The target is a Roadblock/LAMTOR2 domain-containing protein from Candidatus Lokiarchaeota.

Target sequence: MSDEQLRYLLQTIMDNIDGVRSAAIVSAEGLIVQAILEEGISDIKLAAMTATILSVSERVLVELKSGTLDVCILQGDEGNFCVMQASKELIVAVCLDIDARMDTAFIEMRKVSEQIKSIT

Starting nanobody, numbered sequentially rather than by an antibody scheme: EVQLVESGGGLVQPGGSLTLSCAASGSISGLDLMAWYRQAPGKKRELVAGIFDDGLALYMDSVKGRFTISRDNAKNSVYLQMNSLRAEDTAVYYCAAVEDDDDPSSSEYWGQGTLVTVSS

Computed backbone of the complex, before any changes:
Amino acid sequence: MSDEQLRYLLQTIMDNIDGVRSAAIVSAEGLIVQAILEEGISDIKLAAMTATILSVSERVLVELKSGTLDVCILQGDEGNFCVMQASKELIVAVCLDIDARMDTAFIEMRKVSEQIKSIT
Amino acid sequence: EVQLVESGGGLVQPGGSLTLSCAASGSISGLDLMAWYRQAPGKKRELVAGIFDDGLALYMDSVKGRFTISRDNAKNSVYLQMNSLRAEDTAVYYCAAVEDDDDPSSSEYWGQGTLVTVSS
Repeated sequence: MSDEQLRYLLQTIMDNIDGVRSAAIVSAEGLIVQAILEEGISDIKLAAMTATILSVSERVLVELKSGTLDVCILQGDEGNFCVMQASKELIVAVCLDIDARMDTAFIEMRKVSEQIKSIT
Repeated sequence: EVQLVESGGGLVQPGGSLTLSCAASGSISGLDLMAWYRQAPGKKRELVAGIFDDGLALYMDSVKGRFTISRDNAKNSVYLQMNSLRAEDTAVYYCAAVEDDDDPSSSEYWGQGTLVTVSS
């Protein structure tokens, strides 16, 4: 609920993962709640795409009888985009440099997601 | 600056249809994502659908198959065809647009909203 707490958690993502370009907390309804974004990245576009990707990803897992979504990963040739459901209402999204350590990124994203769940 | 003006809202019975329109005016250097959001009384604003300038459309699950988003780039306008309307579609519908330029800070615009009431 507290915007200050959510911003602090995003800052820890920026601080604790090498190679993070941008991070955001997005509502399941497709709106930015908190964000630390590179210049030129639109809050509205990121939030809309993030919510839509998560929704479709969850539907895929249901159709394939593969349980609930844990993390959605888009790997590009110049960077990676990782989306994790933190609570029923909140999504953590992180944009990473191509050389960033994905394993450390997931660990930190999971820690932050659990903290978000505990305060909402 | 860009101004967004919505129109087409009104009262409709369940199962009915409406078309919403949103026109952008002002000093426009190019619009990328145009989107519809809605806010029902007592609820958070939520994404309904979006469409990029190349025609890629995004839909939230609640409206998929019933709503169609389209745009006319020459008129800087976006449309939402709403079919099979339900009571839960009752909301104020807001147009949003993202201007496609190199200005880093805030090329995001919102309209004033148009009311859609679905009531038997």

All structures and binding effects here are computed, and only experiments could confirm them.

What does F52Y do, given that the binder's Phe52, in CDR2, rests against target Lys45 and Met49?

Result: The mutant is predicted to bind far more weakly, with no reliable placement on the target. Tyrosine adds only a hydroxyl, so this site may have little room for an extra polar group.

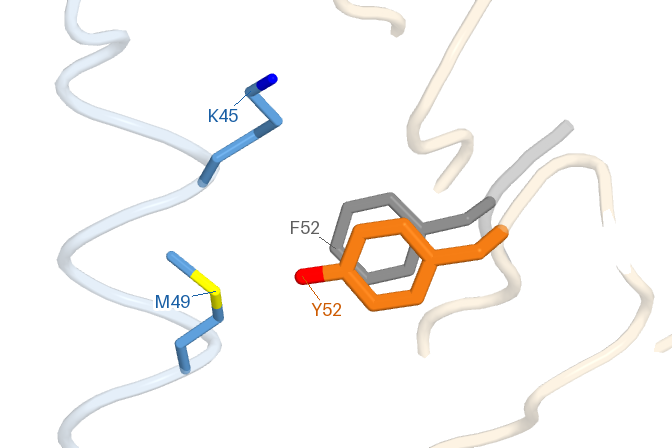
F52Y beside target Lys45 and Met49, with the old side chain gray, the new one orange and target residues blue. Each close-up shows one of several predicted models, with close polar atoms joined by dashes; the text goes by what most predictions agree on, which may be fewer bonds.

How does D32N+L33Y+F52K fare? Besides Phe52, it replaces two CDR1 residues: Asp32, which forms a salt bridge with target Lys45, and Leu33, which lies against target Ile44 and Lys45.

Result: These changes are expected to hurt. The binder shifts position, with Tyr33 on target Leu31 and Ile44, Lys52 on target Leu31, and Asn32 lacking a steady partner. Removing a negative charge and adding a positive one probably makes target Lys45 a poorer neighbor.

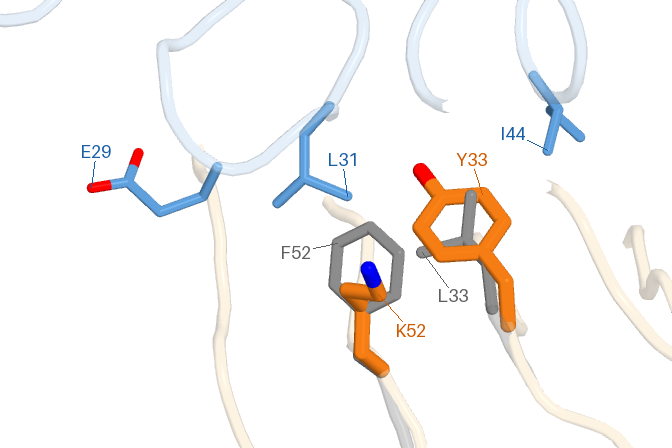
L33Y and F52K near target Glu29, Leu31 and Ile44, with the parent overlaid on the mutant's pose.

What about L33H+F52L+L58D+A96K? Along with Leu33 and Phe52, it alters CDR2's Leu58, which covers target Ala48, Met49 and Thr52, and CDR3's Ala96, which grazes target Ile44.

Result: Much weaker binding is predicted, and no dependable complex emerges. Charges probably suit this largely nonpolar patch poorly, though no single change can be blamed.

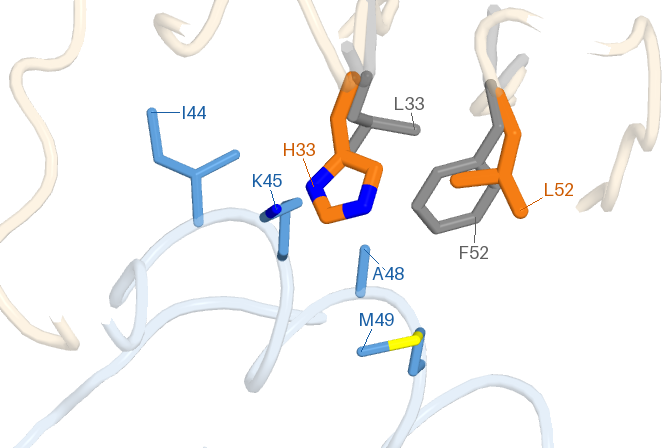
L33H and F52L, overlaid on the parent's pose, near target Ile44, Lys45, Ala48 and Met49.

What happens with D32Y+F52V+A96I, which replaces the binder's salt bridge partner for target Lys45, shrinks the side chain on target Met49 and enlarges the one near target Ile44?

Result: The combination is expected to hurt badly. Its pose is uncertain, but losing both an acid and an aromatic ring around target Lys45 is a plausible cause.

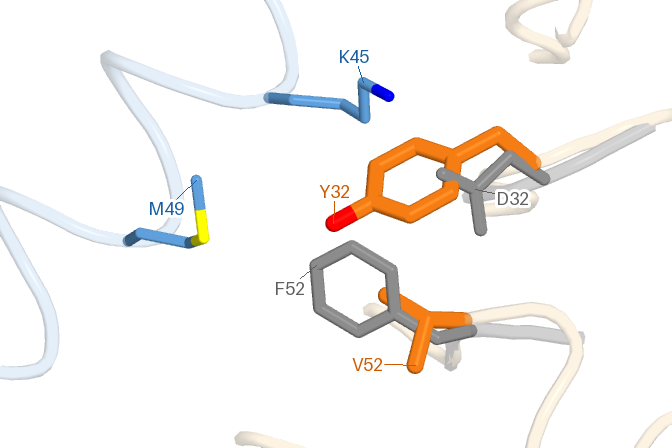
D32Y and F52V, overlaid on the parent's pose, near target Lys45 and Met49.

How does F52R alone affect the binder's hold on target Lys45 and Met49?

Result: This mutant is predicted to bind far more weakly and cannot be placed with confidence. Arginine may repel the lysine while covering the methionine less well than a phenyl ring does.

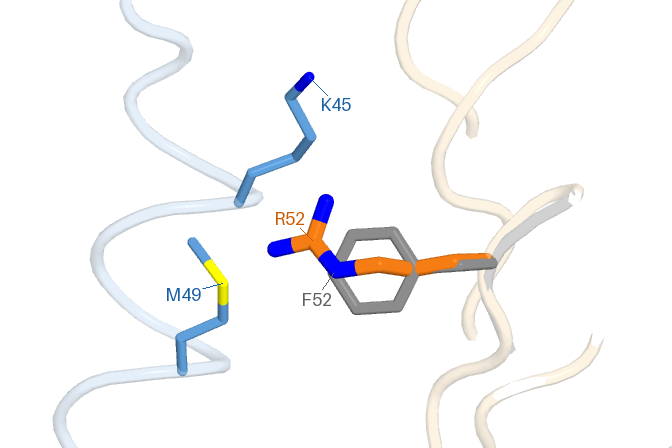
F52R beside target Lys45 and Met49.

What follows from F52V+P104A+E108R? In CDR3, Pro104 brushes target Glu39 and Gly40, while Glu108 hydrogen-bonds to target Ser42 and the backbone of Asp43 and Ile44, close to Asp43's negative charge.

Result: The changes are expected to hurt greatly, leaving no trustworthy pose. Arginine could in principle pair with target Asp43, but its side chain cannot accept hydrogen bonds as glutamate does. The loss of Phe52 may also be responsible.

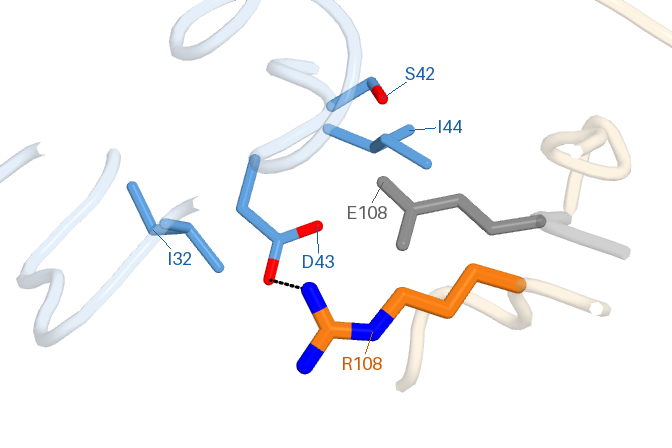
E108R near target Ser42, Asp43 and Ile44.

What does L58P do where the binder's leucine meets target Ala48, Met49 and Thr52?

Result: Binding is predicted to be far weaker, with no clear docking arrangement. Proline has less reach and no backbone NH, so it may both uncover the target helix and distort the binder.

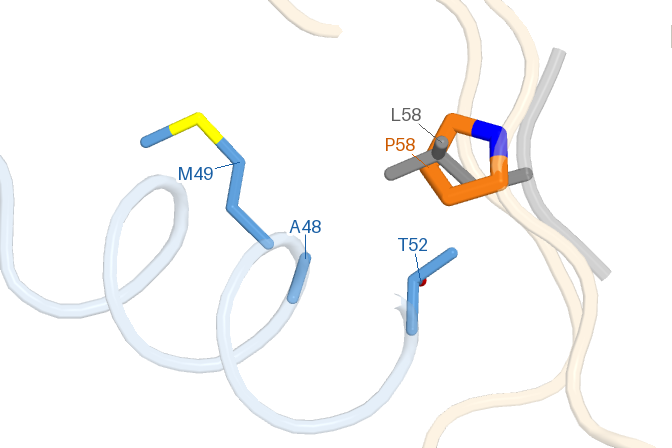
L58P beside target Ala48, Met49 and Thr52.

How does P104G fare, removing the CDR3 proline that lightly touches target Glu39 and Gly40?

Result: The mutant is predicted to bind more tightly and replaces the starting nanobody as the parent sequence. Gly104 only skims target Gly40, but the binder's Ser106 gains a hydrogen bond to that residue's backbone. Glycine's flexibility probably lets the loop settle against the target.

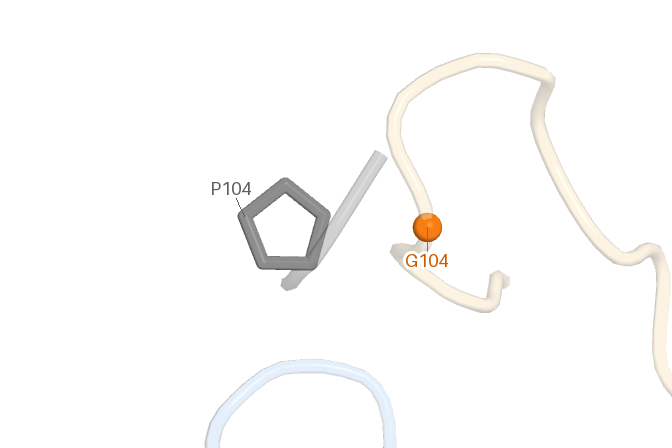
P104G, with the parent overlaid on the mutant's pose.

What comes of adding F52L+V98L+S105R? Beyond Phe52, this alters CDR3's Val98, which sits against target Ile44 and Lys45, and Ser105, which just reaches target Gly40.

Result: The set is expected to hurt severely, and its contacts cannot be read reliably. Losing the ring at 52 or crowding position 98 could explain this, but neither is isolated here.

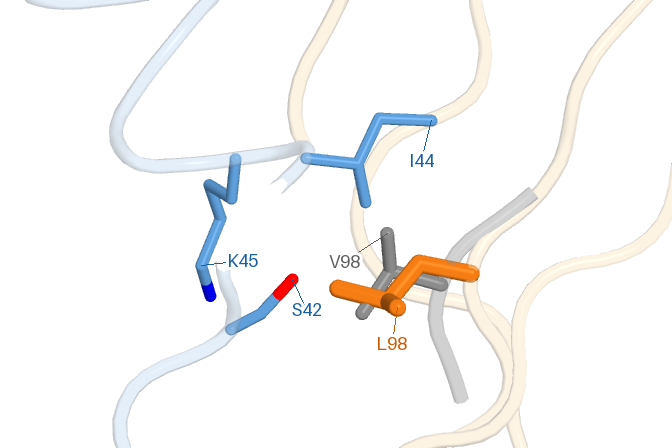
V98L near target Ser42, Ile44 and Lys45.

What if F52L+L58F+V98I+G104L reshapes the binder's nonpolar contacts along the target helix, from Ile44 to Thr52, and puts leucine near target Gly40?

Result: The mutant is predicted to bind much more weakly, without a settled pose. Hydrophobic character alone seems insufficient, and side-chain shape or the loop freedom given by Gly104 may matter too.

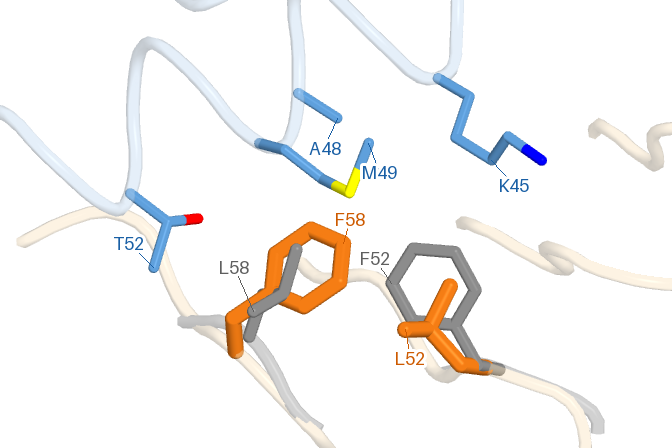
L58F and F52L near target Lys45, Ala48, Met49 and Thr52.

How does G30N+S105R+E108D compare? The binder's Gly30, in CDR1, has no steady contact, Ser105 grazes target Gly40, and Glu108 hydrogen-bonds to target Ser42, Asp43 and Ile44.

Result: These changes are expected to help, and the mutant becomes the parent sequence. Arg105 forms a salt bridge with target Glu39, Asp108 keeps the hydrogen bonds, and Asn30 stays off the interface. Elsewhere, the binder's Tyr37 and Trp110 engage target Gly30 and Leu31, respectively, while Leu58 loses target Met49. The new charge pair and possibly less repulsion from target Asp43 could both contribute.

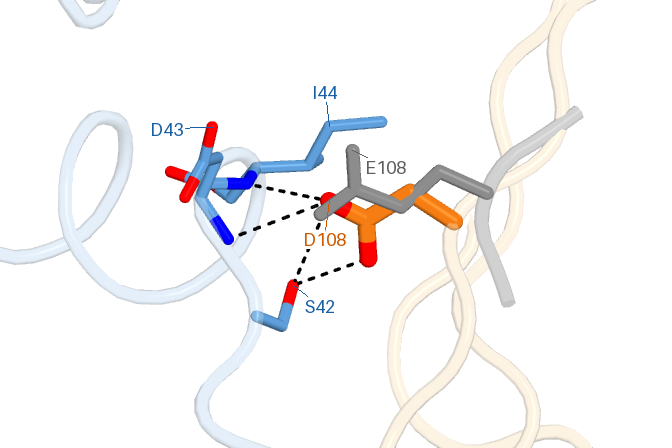
E108D beside target Ser42, Asp43 and Ile44.

What does S106A do? The binder's Ser106 leans on target Ser42 and now shares a backbone-to-backbone hydrogen bond with target Gly40.

Result: Predicted binding is about the same, so the parent sequence stays. Ala106 keeps both contacts, suggesting that the hydroxyl is dispensable.

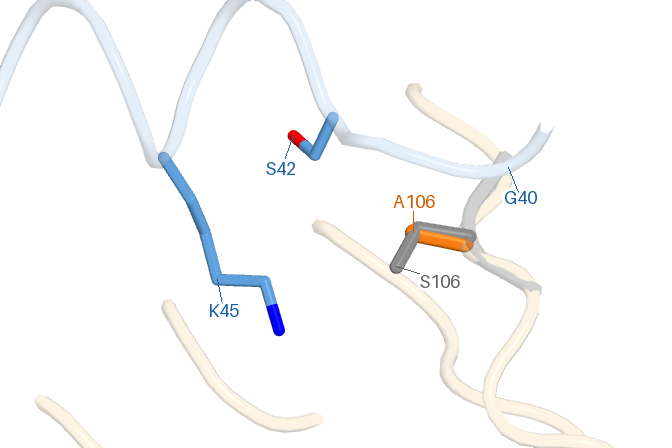
S106A near target Gly40, Ser42 and Lys45.

What happens when V98Y puts a ring where the binder's valine meets target Ser42, Ile44 and Lys45?

Result: The change is expected to hurt greatly, and no convincing complex forms. Tyrosine is probably too large for this spot against the start of the helix.

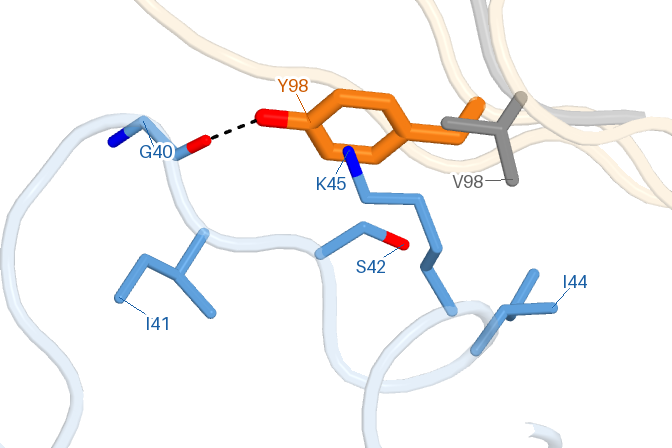
V98Y near target Ser42, Ile44 and Lys45.

How does R105K+D108H+Y109L fare? In CDR3, Arg105 pairs with target Glu39, Asp108 hydrogen-bonds to target residues 42 to 44, and Tyr109 brushes target Ile44.

Result: The mutant is predicted to bind far more weakly. Lys105 hardly reaches target Glu39, His108 touches target Ile44 without the hydrogen bonds, and Leu109 has no steady partner. Some framework contacts with target Gly30 and Leu31 also disappear. The lost polar interactions probably outweigh new packing on target Met49 and Ala51.

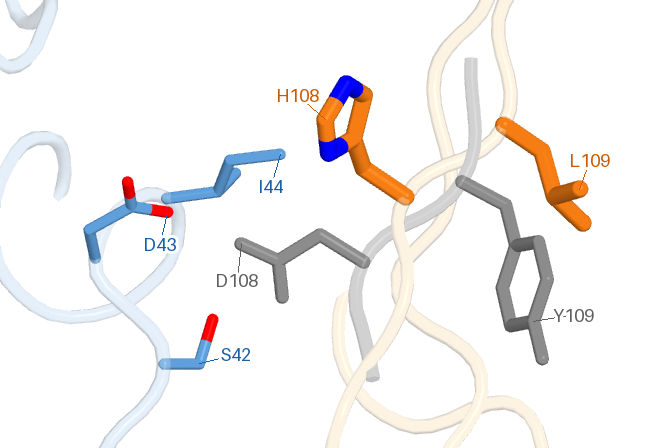
D108H and Y109L near target Ser42, Asp43 and Ile44.

What about L58W, where the binder's leucine currently rests on target Thr52?

Result: Weaker binding is predicted. Trp58 adds a hydrogen bond to target Thr52, but the framework's Asp61 loses its own to target Ser55. The bulky ring may nudge the binder aside, trading one contact for another.

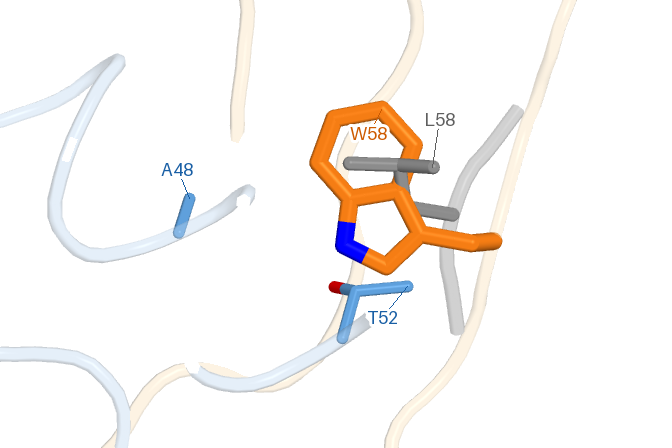
L58W beside target Ala48 and Thr52.

What does D100W+R105M+S106H+D108Y do to CDR3? Asp100 and Arg105 form salt bridges with target Lys45 and Glu39, respectively, while Ser106 and Asp108 hydrogen-bond along the target from Gly40 to Ile44.

Result: It is expected to hurt badly, leaving the pose unresolved. Replacing so many polar partners with bulky side chains probably removes the loop's match to the target.

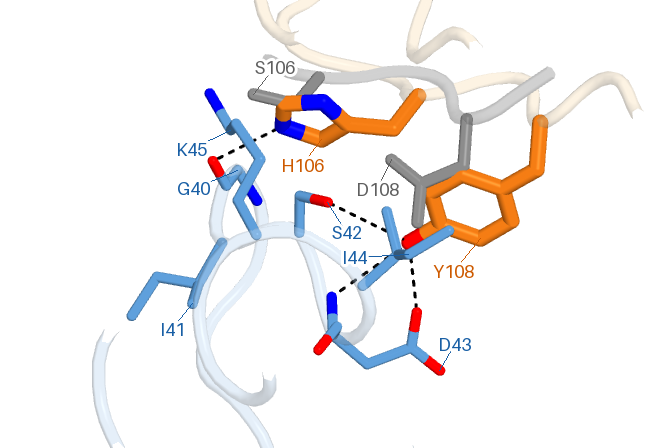
D108Y and S106H beside the target stretch from Gly40 to Lys45.

How does R105H+S106R+Y109F compare? It replaces the binder's Arg105, paired with target Glu39, Ser106, against target Gly40 and Ser42, and Tyr109, at the edge of target Ile44.

Result: This mutant is predicted to bind more weakly. His105 loses the salt bridge, Arg106 lies along target Gly40 and Ser42 without the backbone hydrogen bond, and Phe109 remains peripheral. An arginine one position along apparently cannot stand in for Arg105.

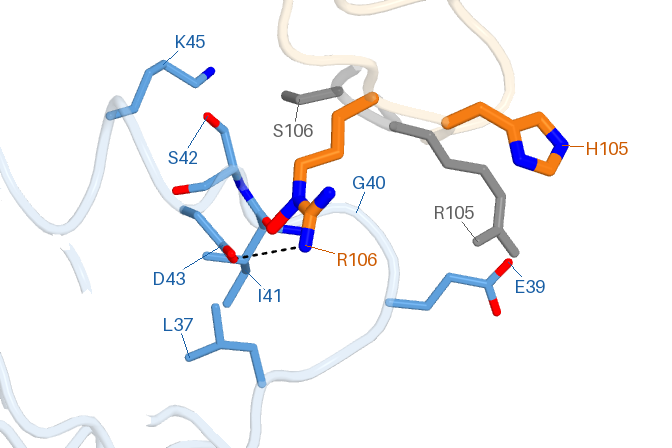
S106R and R105H near target Glu39, Gly40 and Ser42.

What follows from L56F+D100L+D102P+S106A? CDR2's Leu56 and CDR3's Asp102 have no steady contacts, Asp100 pairs with target Lys45, and Ser106 meets target Gly40 and Ser42.

Result: Tighter binding is predicted, making this the parent sequence. Leu100 gives up the salt bridge, and Ala106's backbone bonds to target Glu39 instead of Gly40. The binder's Asp32 and Met60 gain packing on target Lys45 and Ala51, while some CDR3 packing is lost. Phe56 and Pro102 have no steady partners. The contacts do not clearly explain the gain. Since S106A alone is neutral, the other changes probably contribute, perhaps by reshaping the loop.

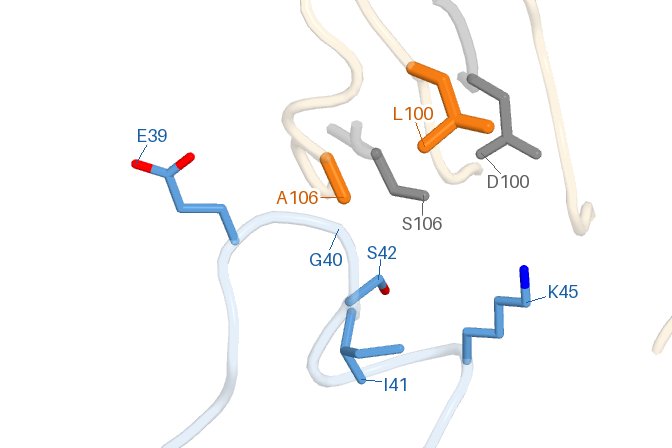
S106A and D100L near target Glu39, Gly40, Ser42 and Lys45.

What does D32W+A106H+Y109V do? The binder's Asp32 pairs with target Lys45, Ala106 lies against target Glu39 and Ser42, and Tyr109 grazes target Ile44.

Result: The changes are expected to hurt greatly, with no reliable pose. Removing the remaining salt bridge to target Lys45 or crowding position 106 could be the cause.

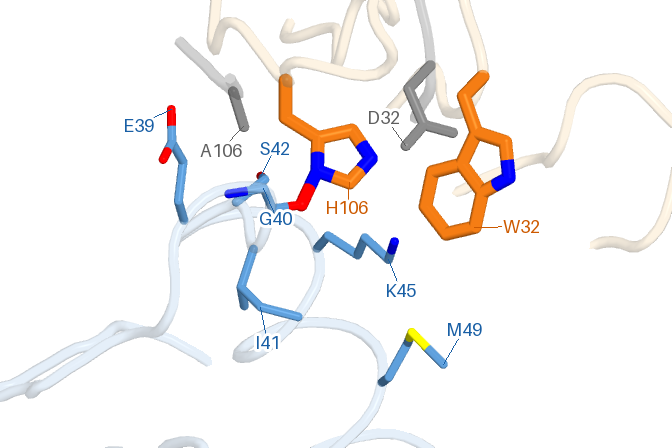
A106H and D32W near target Glu39, Ser42 and Lys45.

The best design overall carries G30N+L56F+D100L+D102P+P104G+S105R+S106A+E108D. It is predicted to bind far more tightly than the starting nanobody, through a confidently modelled interface.

Final sequence: EVQLVESGGGLVQPGGSLTLSCAASGSISNLDLMAWYRQAPGKKRELVAGIFDDGFALYMDSVKGRFTISRDNAKNSVYLQMNSLRAEDTAVYYCAAVELDPDGRASDYWGQGTLVTVSS

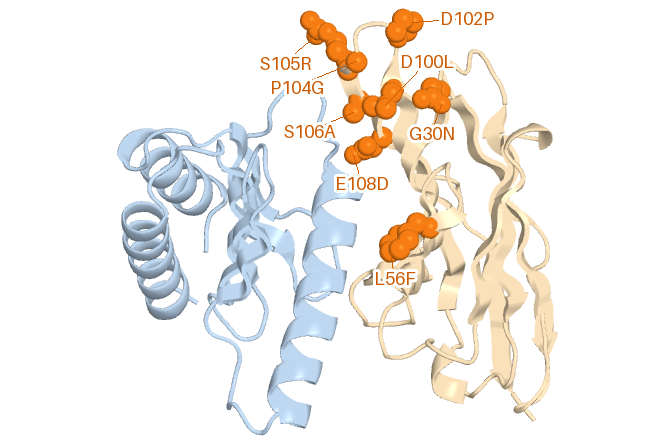
The final complex, with the target pale blue, the binder pale orange and side chains that differ from the start as orange spheres.

The predictions favor a binder that covers the target helix with nonpolar side chains of the original shapes: Leu33 and Val98 on target Ile44, Phe52 on Lys45 and Met49, Leu58 on Met49 and Thr52, and Met60 on Ala51. An acid at binder position 32 pairs with target Lys45. The framework contributes too, though no mutant tests it: Tyr37, Glu46, Leu47 and Trp110 hold the target loop from Glu29 to Leu31, and Asp61 hydrogen-bonds to target Ser55.

In CDR3, the predictions favor glycine at 104, arginine at 105 facing target Glu39, a small residue at 106 whose backbone can meet the target's, and an acid at 108 to accept hydrogen bonds from target residues 42 to 44. Of the gains, only the glycine's is shown by a single change.

The predictions argue against tyrosine or arginine at 52, proline or tryptophan at 58, and tyrosine at 98, each of which is expected to hurt alone. From combined changes, and so less certainly, they also discourage other replacements of Phe52, bulk at 106, and loss of the acids at 32 and 108.